# A helical minibinder at the surface of pyridoxamine 5'-phosphate oxidase

The binder covers a patch of an actinomycete pyridoxamine 5'-phosphate oxidase formed by two loops and a helix. One loop offers a tryptophan and a proline, the other is acidic, and the helix mixes glutamates with nonpolar side chains.

Target sequence: MSKTIGSAIPTAVLDMLTAREGDGAEGPCIIVITIDPDGQPRPCLLSPGELLVVDDQQLRAAVWPGSRTTANLDRGAAVLITVAAPPEVFHLRAIAERLPDAPDSELARFTFTINSVERDGHEGLPVTAPMWFAATAEARQEVLAMWEEQRRALRH

Starting binder, 91 residues: SSSSEEEELAEEQAKKMARYFERRKDRILKELKEASDSETKAELKQRLIFLLEFAKSIQEGFFAENDVSSSSVSEIFSEVIQNLMKEIVKN

Folding the sequences together gives this model.
Amino acid sequence: MSKTIGSAIPTAVLDMLTAREGDGAEGPCIIVITIDPDGQPRPCLLSPGELLVVDDQQLRAAVWPGSRTTANLDRGAAVLITVAAPPEVFHLRAIAERLPDAPDSELARFTFTINSVERDGHEGLPVTAPMWFAATAEARQEVLAMWEEQRRALRH
Amino acid sequence: SSSSEEEELAEEQAKKMARYFERRKDRILKELKEASDSETKAELKQRLIFLLEFAKSIQEGFFAENDVSSSSVSEIFSEVIQNLMKEIVKN
């Protein structure tokens, strides 16, 4: 039921990924899938502070240096990014490349170059809501601070 | 490659993660020293508590995702967590 629609990130996805929610620590929950050494898919979740839109064919991501997702990205370049932009879901296929570390940031940085976009859905069954992060009250201020710092690192 | 090469990589990664948490802790402590009102101080203490819980979560994820664990890697994470706990109790 998915259909390839090109290699440009759809405007609905770009708008979602670049939207600011004021001072709230909330935003889209983006699924990123990589491949483990045994060939199994490995999902991880990225938050708004961990993903930056460069243009309609390039994203940047910040990930923890000790995670299996980071190891997968370093070993093999294929990445699948799934995001719901109601009423549709989009699958972005990308090639990952490691970027040099940013000053004052311990996170690993990657660029994702999009080479295929698929639209997915079922006739008569619109998707009604994206996956969404909302920080707890006790985490809100630190999450906002972390997101600001991570976005600054990704812009370098 | 040998198991000592894997341990050296794991130590390097753990040290980067520990540096992240120590740097975030120090920034929060600096703001805490500069704060004059109780509401701001309470918010900063909540940030330390969250940072502690986040560090514990990262440590757990690191050990679950890496097959290599040594006393030095364990000590790196334990030191960060102990330092955060000490600062939370102090404040």
């Amino acid at each position: 039921m998915s259909k390839t629609i090109g290699s440009a990130i759809p405007t609905a996805v770009l708008d979602m990924l670049t939207a600011r929610e004021g001072d709230g620590a909330e935003g889209p929950c983006i699924i990123v899938i990589t491949i483990d050494p045994d060939g199994q898919p490995r999902p991880c979740l990225l938050s708004p502070g961990e993903l930056l839109v460069v243009d309609d064919q390039q994203l940047r991501a910040a990930v923890w240096p000790g995670s299996r997702t980071t190891a997968n990205l370093d070993r093999g370049a294929a990445v699948l990014i799934t995001v719901a932009a109601p009423p549709e879901v989009f699958h972005l296929r990308a090639i990952a490349e490691r970027l040099p570390d940013a000053p004052d940031s311990e996170l690993a940085r990657f660029t994702f170059t999009i080479n295929s976009v698929e639209r997915d859905g079922h006739e008569g069954l619109p998707v009604t809501a994206p996956m969404w992060f909302a920080a707890t009250a006790e985490a809100r201020q630190e999450v906002l601070a972390m997101w600001e710092e991570q976005r600054r690192a990704l812009r370098h | 490659s040998s198991s000592s090469e894997e341990e050296e990589l794991a130590e390097e990664q753990a040290k980067k993660m520990a540096r992240y948490f120590e740097r975030r802790k120090d920034r929060i402590l600096k703001e805490l020293k500069e704060a004059s009102d109780s509401e701001t101080k309470a918010e900063l203490k909540q940030r330390l508590i969250f940072l502690l819980e986040f560090a514990k979560s990262i440590q757990e994820g690191f050990f679950a995702e890496n097959d290599v664990s040594s006393s030095s890697v364990s000590e790196i994470f334990s030191e960060v967590i102990q330092n955060l706990m000490k600062e939370i109790v102090k404040n």

Binder helix 1 runs past target P65, D101 and E106 toward E142 and E149 on the target helix. Binder helix 2 stretches from target E138, across M146 and W64, to R68. All structures and effects described here come from prediction, and nothing has been measured in the laboratory. Every mutation is in the binder, and each mutant is built from, and compared with, the best design so far, called the current lead.

## The target loops around W64 and E106

The first mutant combines K16R with I58R and shows a predicted gain in affinity. On helix 1, K16 already lies against target P65 and forms a salt bridge with D101, despite the like charge of R98 nearby. Arginine keeps this arrangement, leans on target E106 and hydrogen-bonds to the backbone of E106 and L107, as suits its broad, donor-rich guanidinium group. On helix 2, R58 rests on target W64 as isoleucine did. Elsewhere, binder M17 loses touch with W64 and G66, and binder R24 with A145. The new hydrogen bonds are a plausible source of the gain, but neither mutation is tested alone. Both enter the current lead.

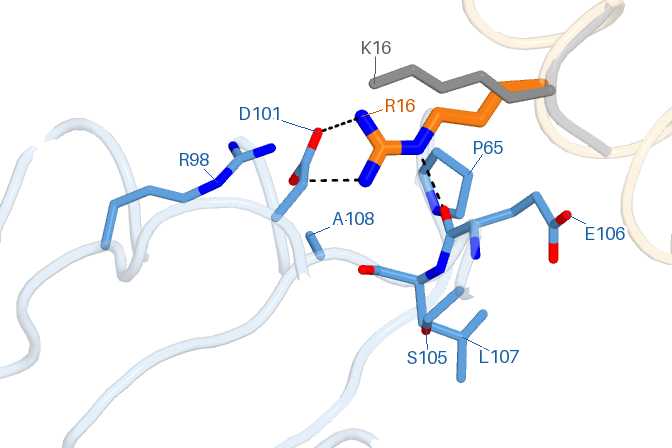
K16R, with the old side chain in gray, the new one in orange, and target residues including P65, R98, D101, E106 and L107 in blue. In every panel, a dashed line is a polar contact in that particular model; the text counts only contacts that most of the models share.

The F21L mutant is likely to bind about as well as the current lead. F21, on helix 1, only grazes target W64, and the smaller leucine makes no lasting contact. Binder M17 shifts from P65 to W64, R16 gains a salt bridge to E106, and Q13 a hydrogen bond to the G66 backbone. The ring seems to contribute little that its neighbours cannot replace, and F21 is retained.

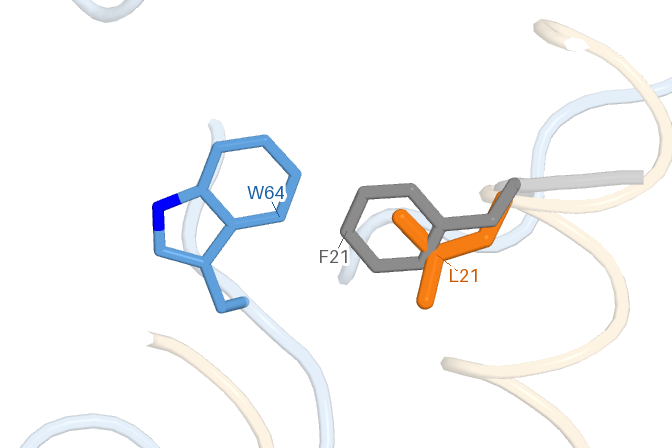
F21L beside target W64.

With M17I, modelled binding rises. Methionine at this helix 1 position touches target P65, whereas isoleucine lies against W64. A branched, less flexible hydrophobic side chain may sit more steadily on the indole ring. I17 joins the current lead.

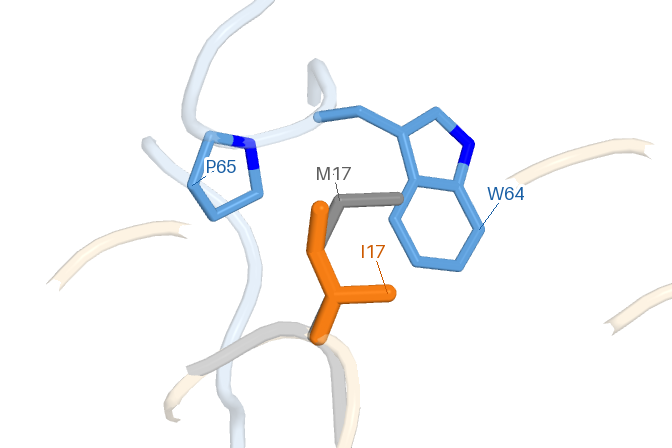
M17I with target W64 and P65.

Y20K brings a large loss in predicted affinity. Y20, on helix 1, spans target W64 and E106, while the lysine mutant cannot be placed reliably on the target at all. Although lysine might seem a natural partner for E106, the likely problem is a charge introduced where the interface needs nonpolar cover beside the tryptophan. The mutation is discarded.

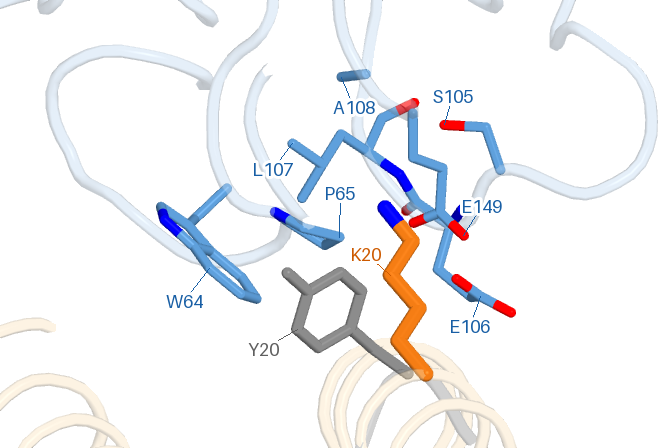
Y20K, superimposed on the lead's pose, with target residues including W64, P65, E106 and L107.

## Helix 1 and the target's acidic residues

The R24F mutant is expected to bind much as the current lead does. R24 forms salt bridges with target E142 and E149 and lies along M146. Phenylalanine gives up the charge pairing but covers A145, M146 and E149. Meanwhile binder R16 and R19 gain salt bridges to target E106, and R23 loses its own. Nonpolar contact and this rearrangement appear to offset the lost charge, and R24 stays.

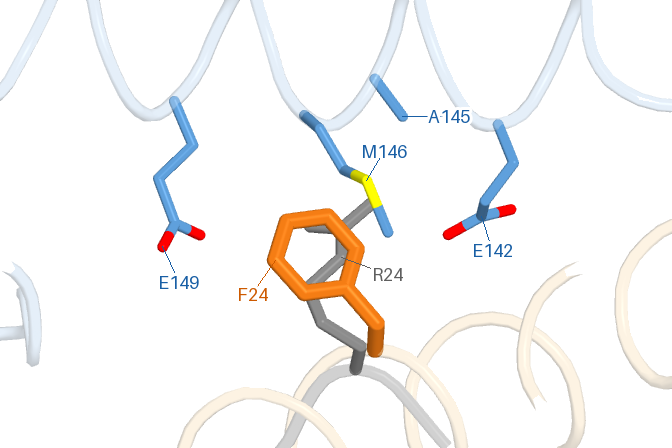
R24F against target E142, A145, M146 and E149.

When R19L, R23Y and F62W are made together, computed binding drops sharply, and no dependable complex emerges. In the lead, R19 touches target E106, R23 pairs with E106 and E149, and F62 on helix 2 brushes G66. Removing positive charge from this acidic surface could be responsible, as could the bulk of tryptophan beside the target loop. The effects cannot be separated, and none of these mutations is kept.

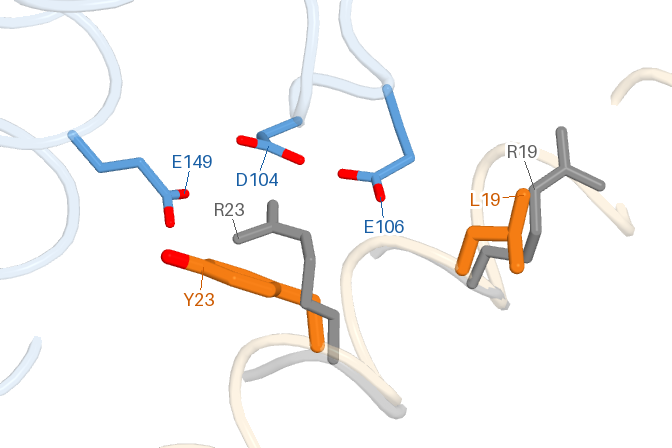
R19L and R23Y, superimposed on the lead's pose, with target D104, E106 and E149.

Y20V produces no predicted change in affinity. Valine still contacts target W64 and E106. Binder R16 adds a salt bridge to E106 and I17 reaches P65, while the R23 bridge to E149 and the R24 bridge to E142 lapse. Read alongside Y20K, this suggests that position 20 depends on nonpolar character more than on an aromatic ring. The lead keeps its tyrosine.

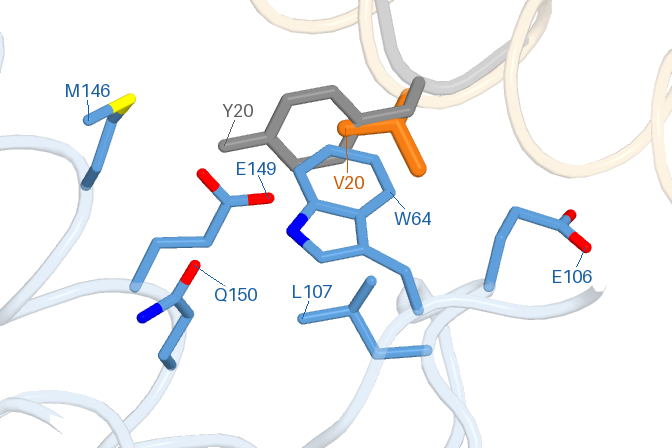
Y20V among target W64, E106, L107, M146, E149 and Q150.

The R16D mutant is likely to bind far less avidly than the current lead, and its position on the target is unresolved. R16 pairs with target D101 and donates hydrogen bonds to the E106 and L107 backbone. Aspartate is shorter, cannot donate those bonds and brings negative charge to an acidic loop. Any attraction to target R98 is apparently insufficient, so R16 remains.

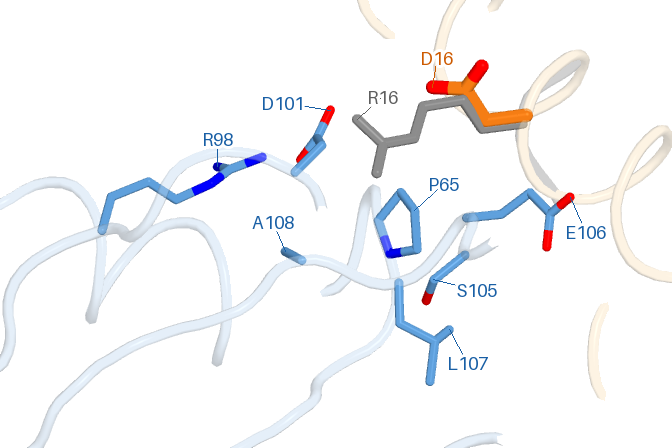
R16D, superimposed on the lead's pose, with target residues including R98, D101, E106 and L107.

## From target R68 to the target helix

With E65H, modelled binding falls. E65, at the end of helix 2, lies against target S67 and R68 and forms hydrogen bonds with R68 that involve the backbone. Histidine loses these and only skims G66 and R68. A largely neutral ring probably suits this basic site less well than a carboxylate, and the mutation is not adopted.

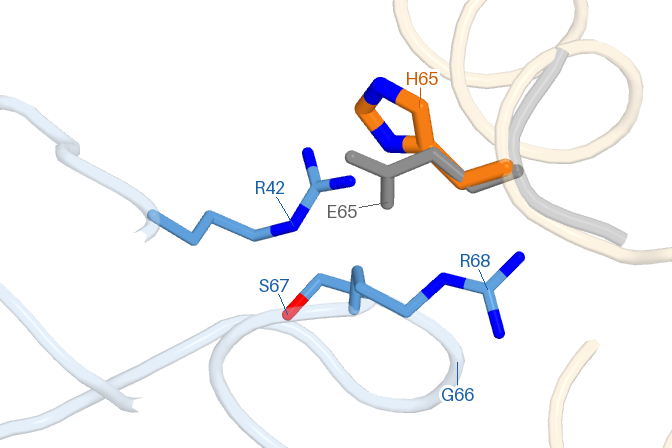
E65H near target R42, G66, S67 and R68.

The mutant carrying R24I, R47I and R58K shows a large predicted loss in affinity, with no trustworthy docking arrangement. In the lead, R24 pairs with target E142 and E149, R47 on helix 2 touches Q141 and pairs with E142, and R58 rests on W64. Since R24F is tolerated, losing the charge at position 24 is unlikely to be the whole explanation. Stripping E142 of all its arginine partners may matter, though the shape of isoleucine or the lysine beside W64 could also contribute. The lead is unchanged.

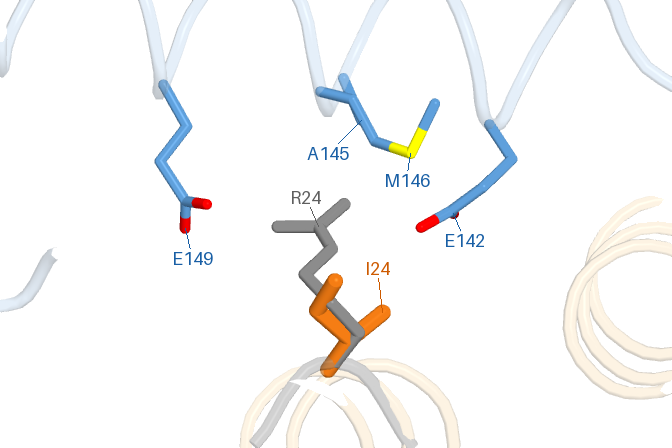
R24I, superimposed on the lead's pose, with target E142, A145, M146 and E149.

The combination of R23H, E43Q and E65D is expected to bind more avidly than the current lead. H23 replaces the arginine's salt bridges to target E106 and E149 with a hydrogen bond to E149. On helix 2, E43 has no persistent target contact, and Q43 just reaches Q141. D65 keeps the contact with target S67 and the hydrogen bond to the R68 backbone, and adds a salt bridge to R68. Binder R16 also gains a bridge to E106, and I17 touches P65. The shorter acid may align better with R68, and E43Q removes a negative charge near an acidic helix, but the credit cannot be divided. All three mutations are carried forward.

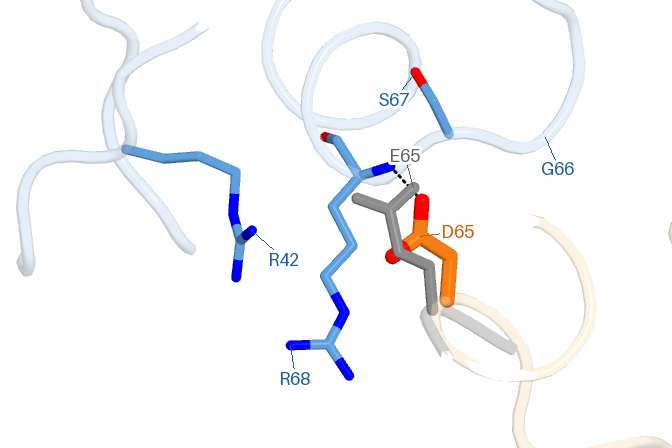
E65D near target R42, G66, S67 and R68.

## The binder's loop, helix 3 and the face toward target E142

With D67N, computed binding holds steady. Binder position 67 lies in the loop after helix 2, and neither aspartate nor asparagine engages the target. The charge here appears unimportant, and D67 stays.

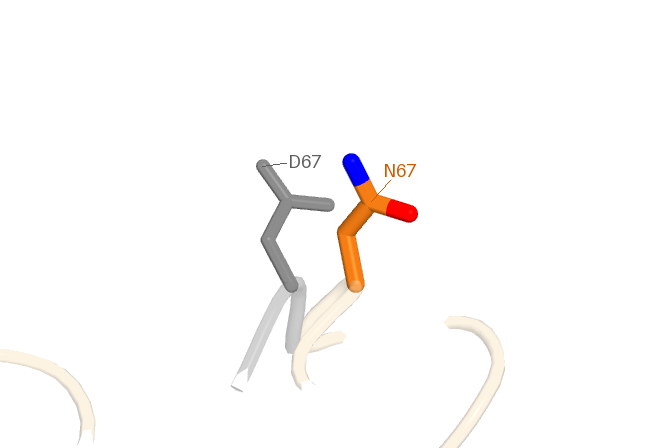
D67N, with no target residue close enough to draw.

K86D leaves predicted affinity essentially unchanged. This helix 3 position makes no sustained target contact with either side chain, which probably explains why a charge reversal is tolerated here but not at position 16. The lead keeps K86.

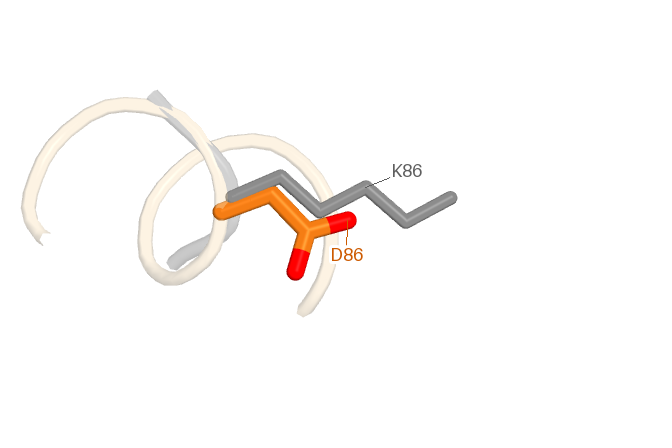
K86D, with no target residue within drawing range.

The mutant with R19K and R47N is likely to bind about as well as the current lead. K19 preserves the arginine's contact and salt bridge with target E106. N47 gives up the bridge to E142 but still lies against Q141 and E142, and hydrogen-bonds to Q141. Binder R27 loses its bridge to target E149, along with an unfavorable approach to R152. Position 47 thus seems able to trade charge for a neutral polar contact, at least while R24 is present. Neither mutation is kept.

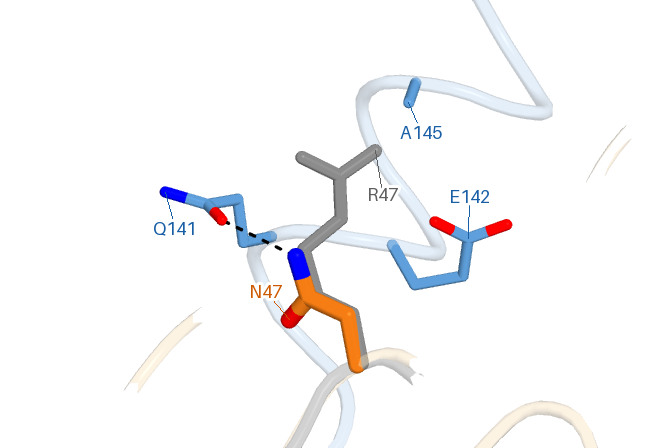
R47N against target Q141, E142 and A145.

Modelled binding also holds steady with M85Q. Neither methionine nor glutamine at this helix 3 position has a regular target partner. A backbone hydrogen bond appears between binder D65 and target R68, with no evident benefit, and M85 is retained.

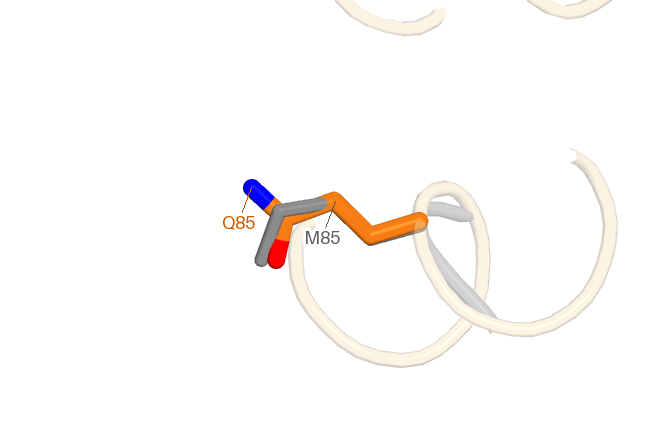
M85Q, with no target residue near enough to be shown.

Together, I28E, F50W and A64L give a large loss in predicted affinity. I28, on helix 1, lies against target E142, so glutamate there places like charges side by side. F50, on helix 2, covers target A139, E142, V143 and M146, and tryptophan keeps all but M146. L64 retains the alanine's backbone hydrogen bond to target R68. Binder Y20 also loses its contact with M146 and hydrogen bond to Q150, and H23 its bond to E149. Repulsion and poorer packing around M146 are both plausible causes, although neither is isolated. The set is rejected.

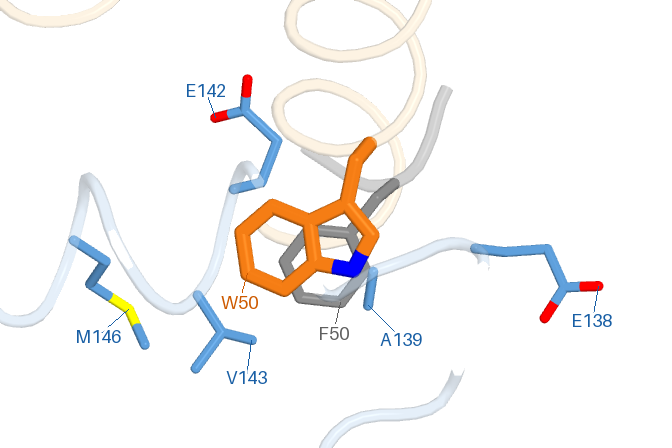
F50W with target E138, A139, E142, V143 and M146.

The mutant combining R19N, F50K and R58V is expected to bind far less avidly than the current lead, and it has no well-defined placement on the target. It removes the R19 salt bridge to target E106, puts a charge where F50 covers A139, V143 and M146, and shortens the side chain resting on W64. Lysine on that nonpolar patch is a reasonable suspect, but the other mutations may share responsibility. None is carried forward.

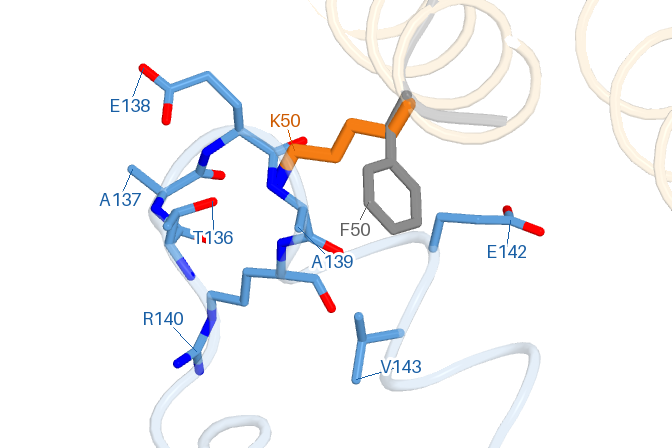
F50K, superimposed on the lead's pose, with target residues including E138, A139, E142 and V143.

## The resulting interface

The best design overall carries K16R, M17I, R23H, E43Q, I58R and E65D. Its interface is modelled with confidence, and it is predicted to bind far better than the starting binder.

Final binder sequence: SSSSEEEELAEEQAKRIARYFEHRKDRILKELKEASDSETKAQLKQRLIFLLEFAKSRQEGFFADNDVSSSSVSEIFSEVIQNLMKEIVKN

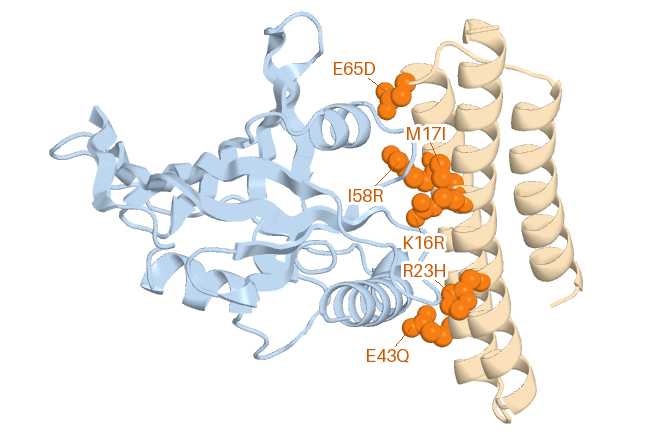
The whole final complex, with the target in pale blue, the binder in pale orange and side chains that differ from the start as orange spheres.

The predictions favor nonpolar cover over target W64 and M146. Isoleucine is preferred to methionine at binder position 17, and either tyrosine or valine serves at 20. F50 and F54 complete this cover, although F50 is changed only in combinations and F54 is untested. R58 also rests on W64, without separate evidence that it is better than isoleucine.

Around this core, the predictions favor side chains that complement the target's charges. Binder position 16 suits arginine, which reaches target D101, E106 and the loop backbone, while position 19 can pair with E106 through arginine or lysine. Position 65 suits an acid facing target R68, with aspartate in the best design. Along the target helix there is more latitude: histidine at 23 accompanies a predicted gain, and phenylalanine at 24 or asparagine at 47 is tolerated. Binder positions 67, 85 and 86 offer no computed benefit with the substitutions tried.

The clearest choices to avoid are aspartate at 16, lysine at 20 and histidine at 65. Less certainly, because the evidence comes from combined mutations, the predictions also disfavor an acid at 28, tryptophan or lysine at 50, and replacing several of the arginines that face the target's glutamates with uncharged residues at once.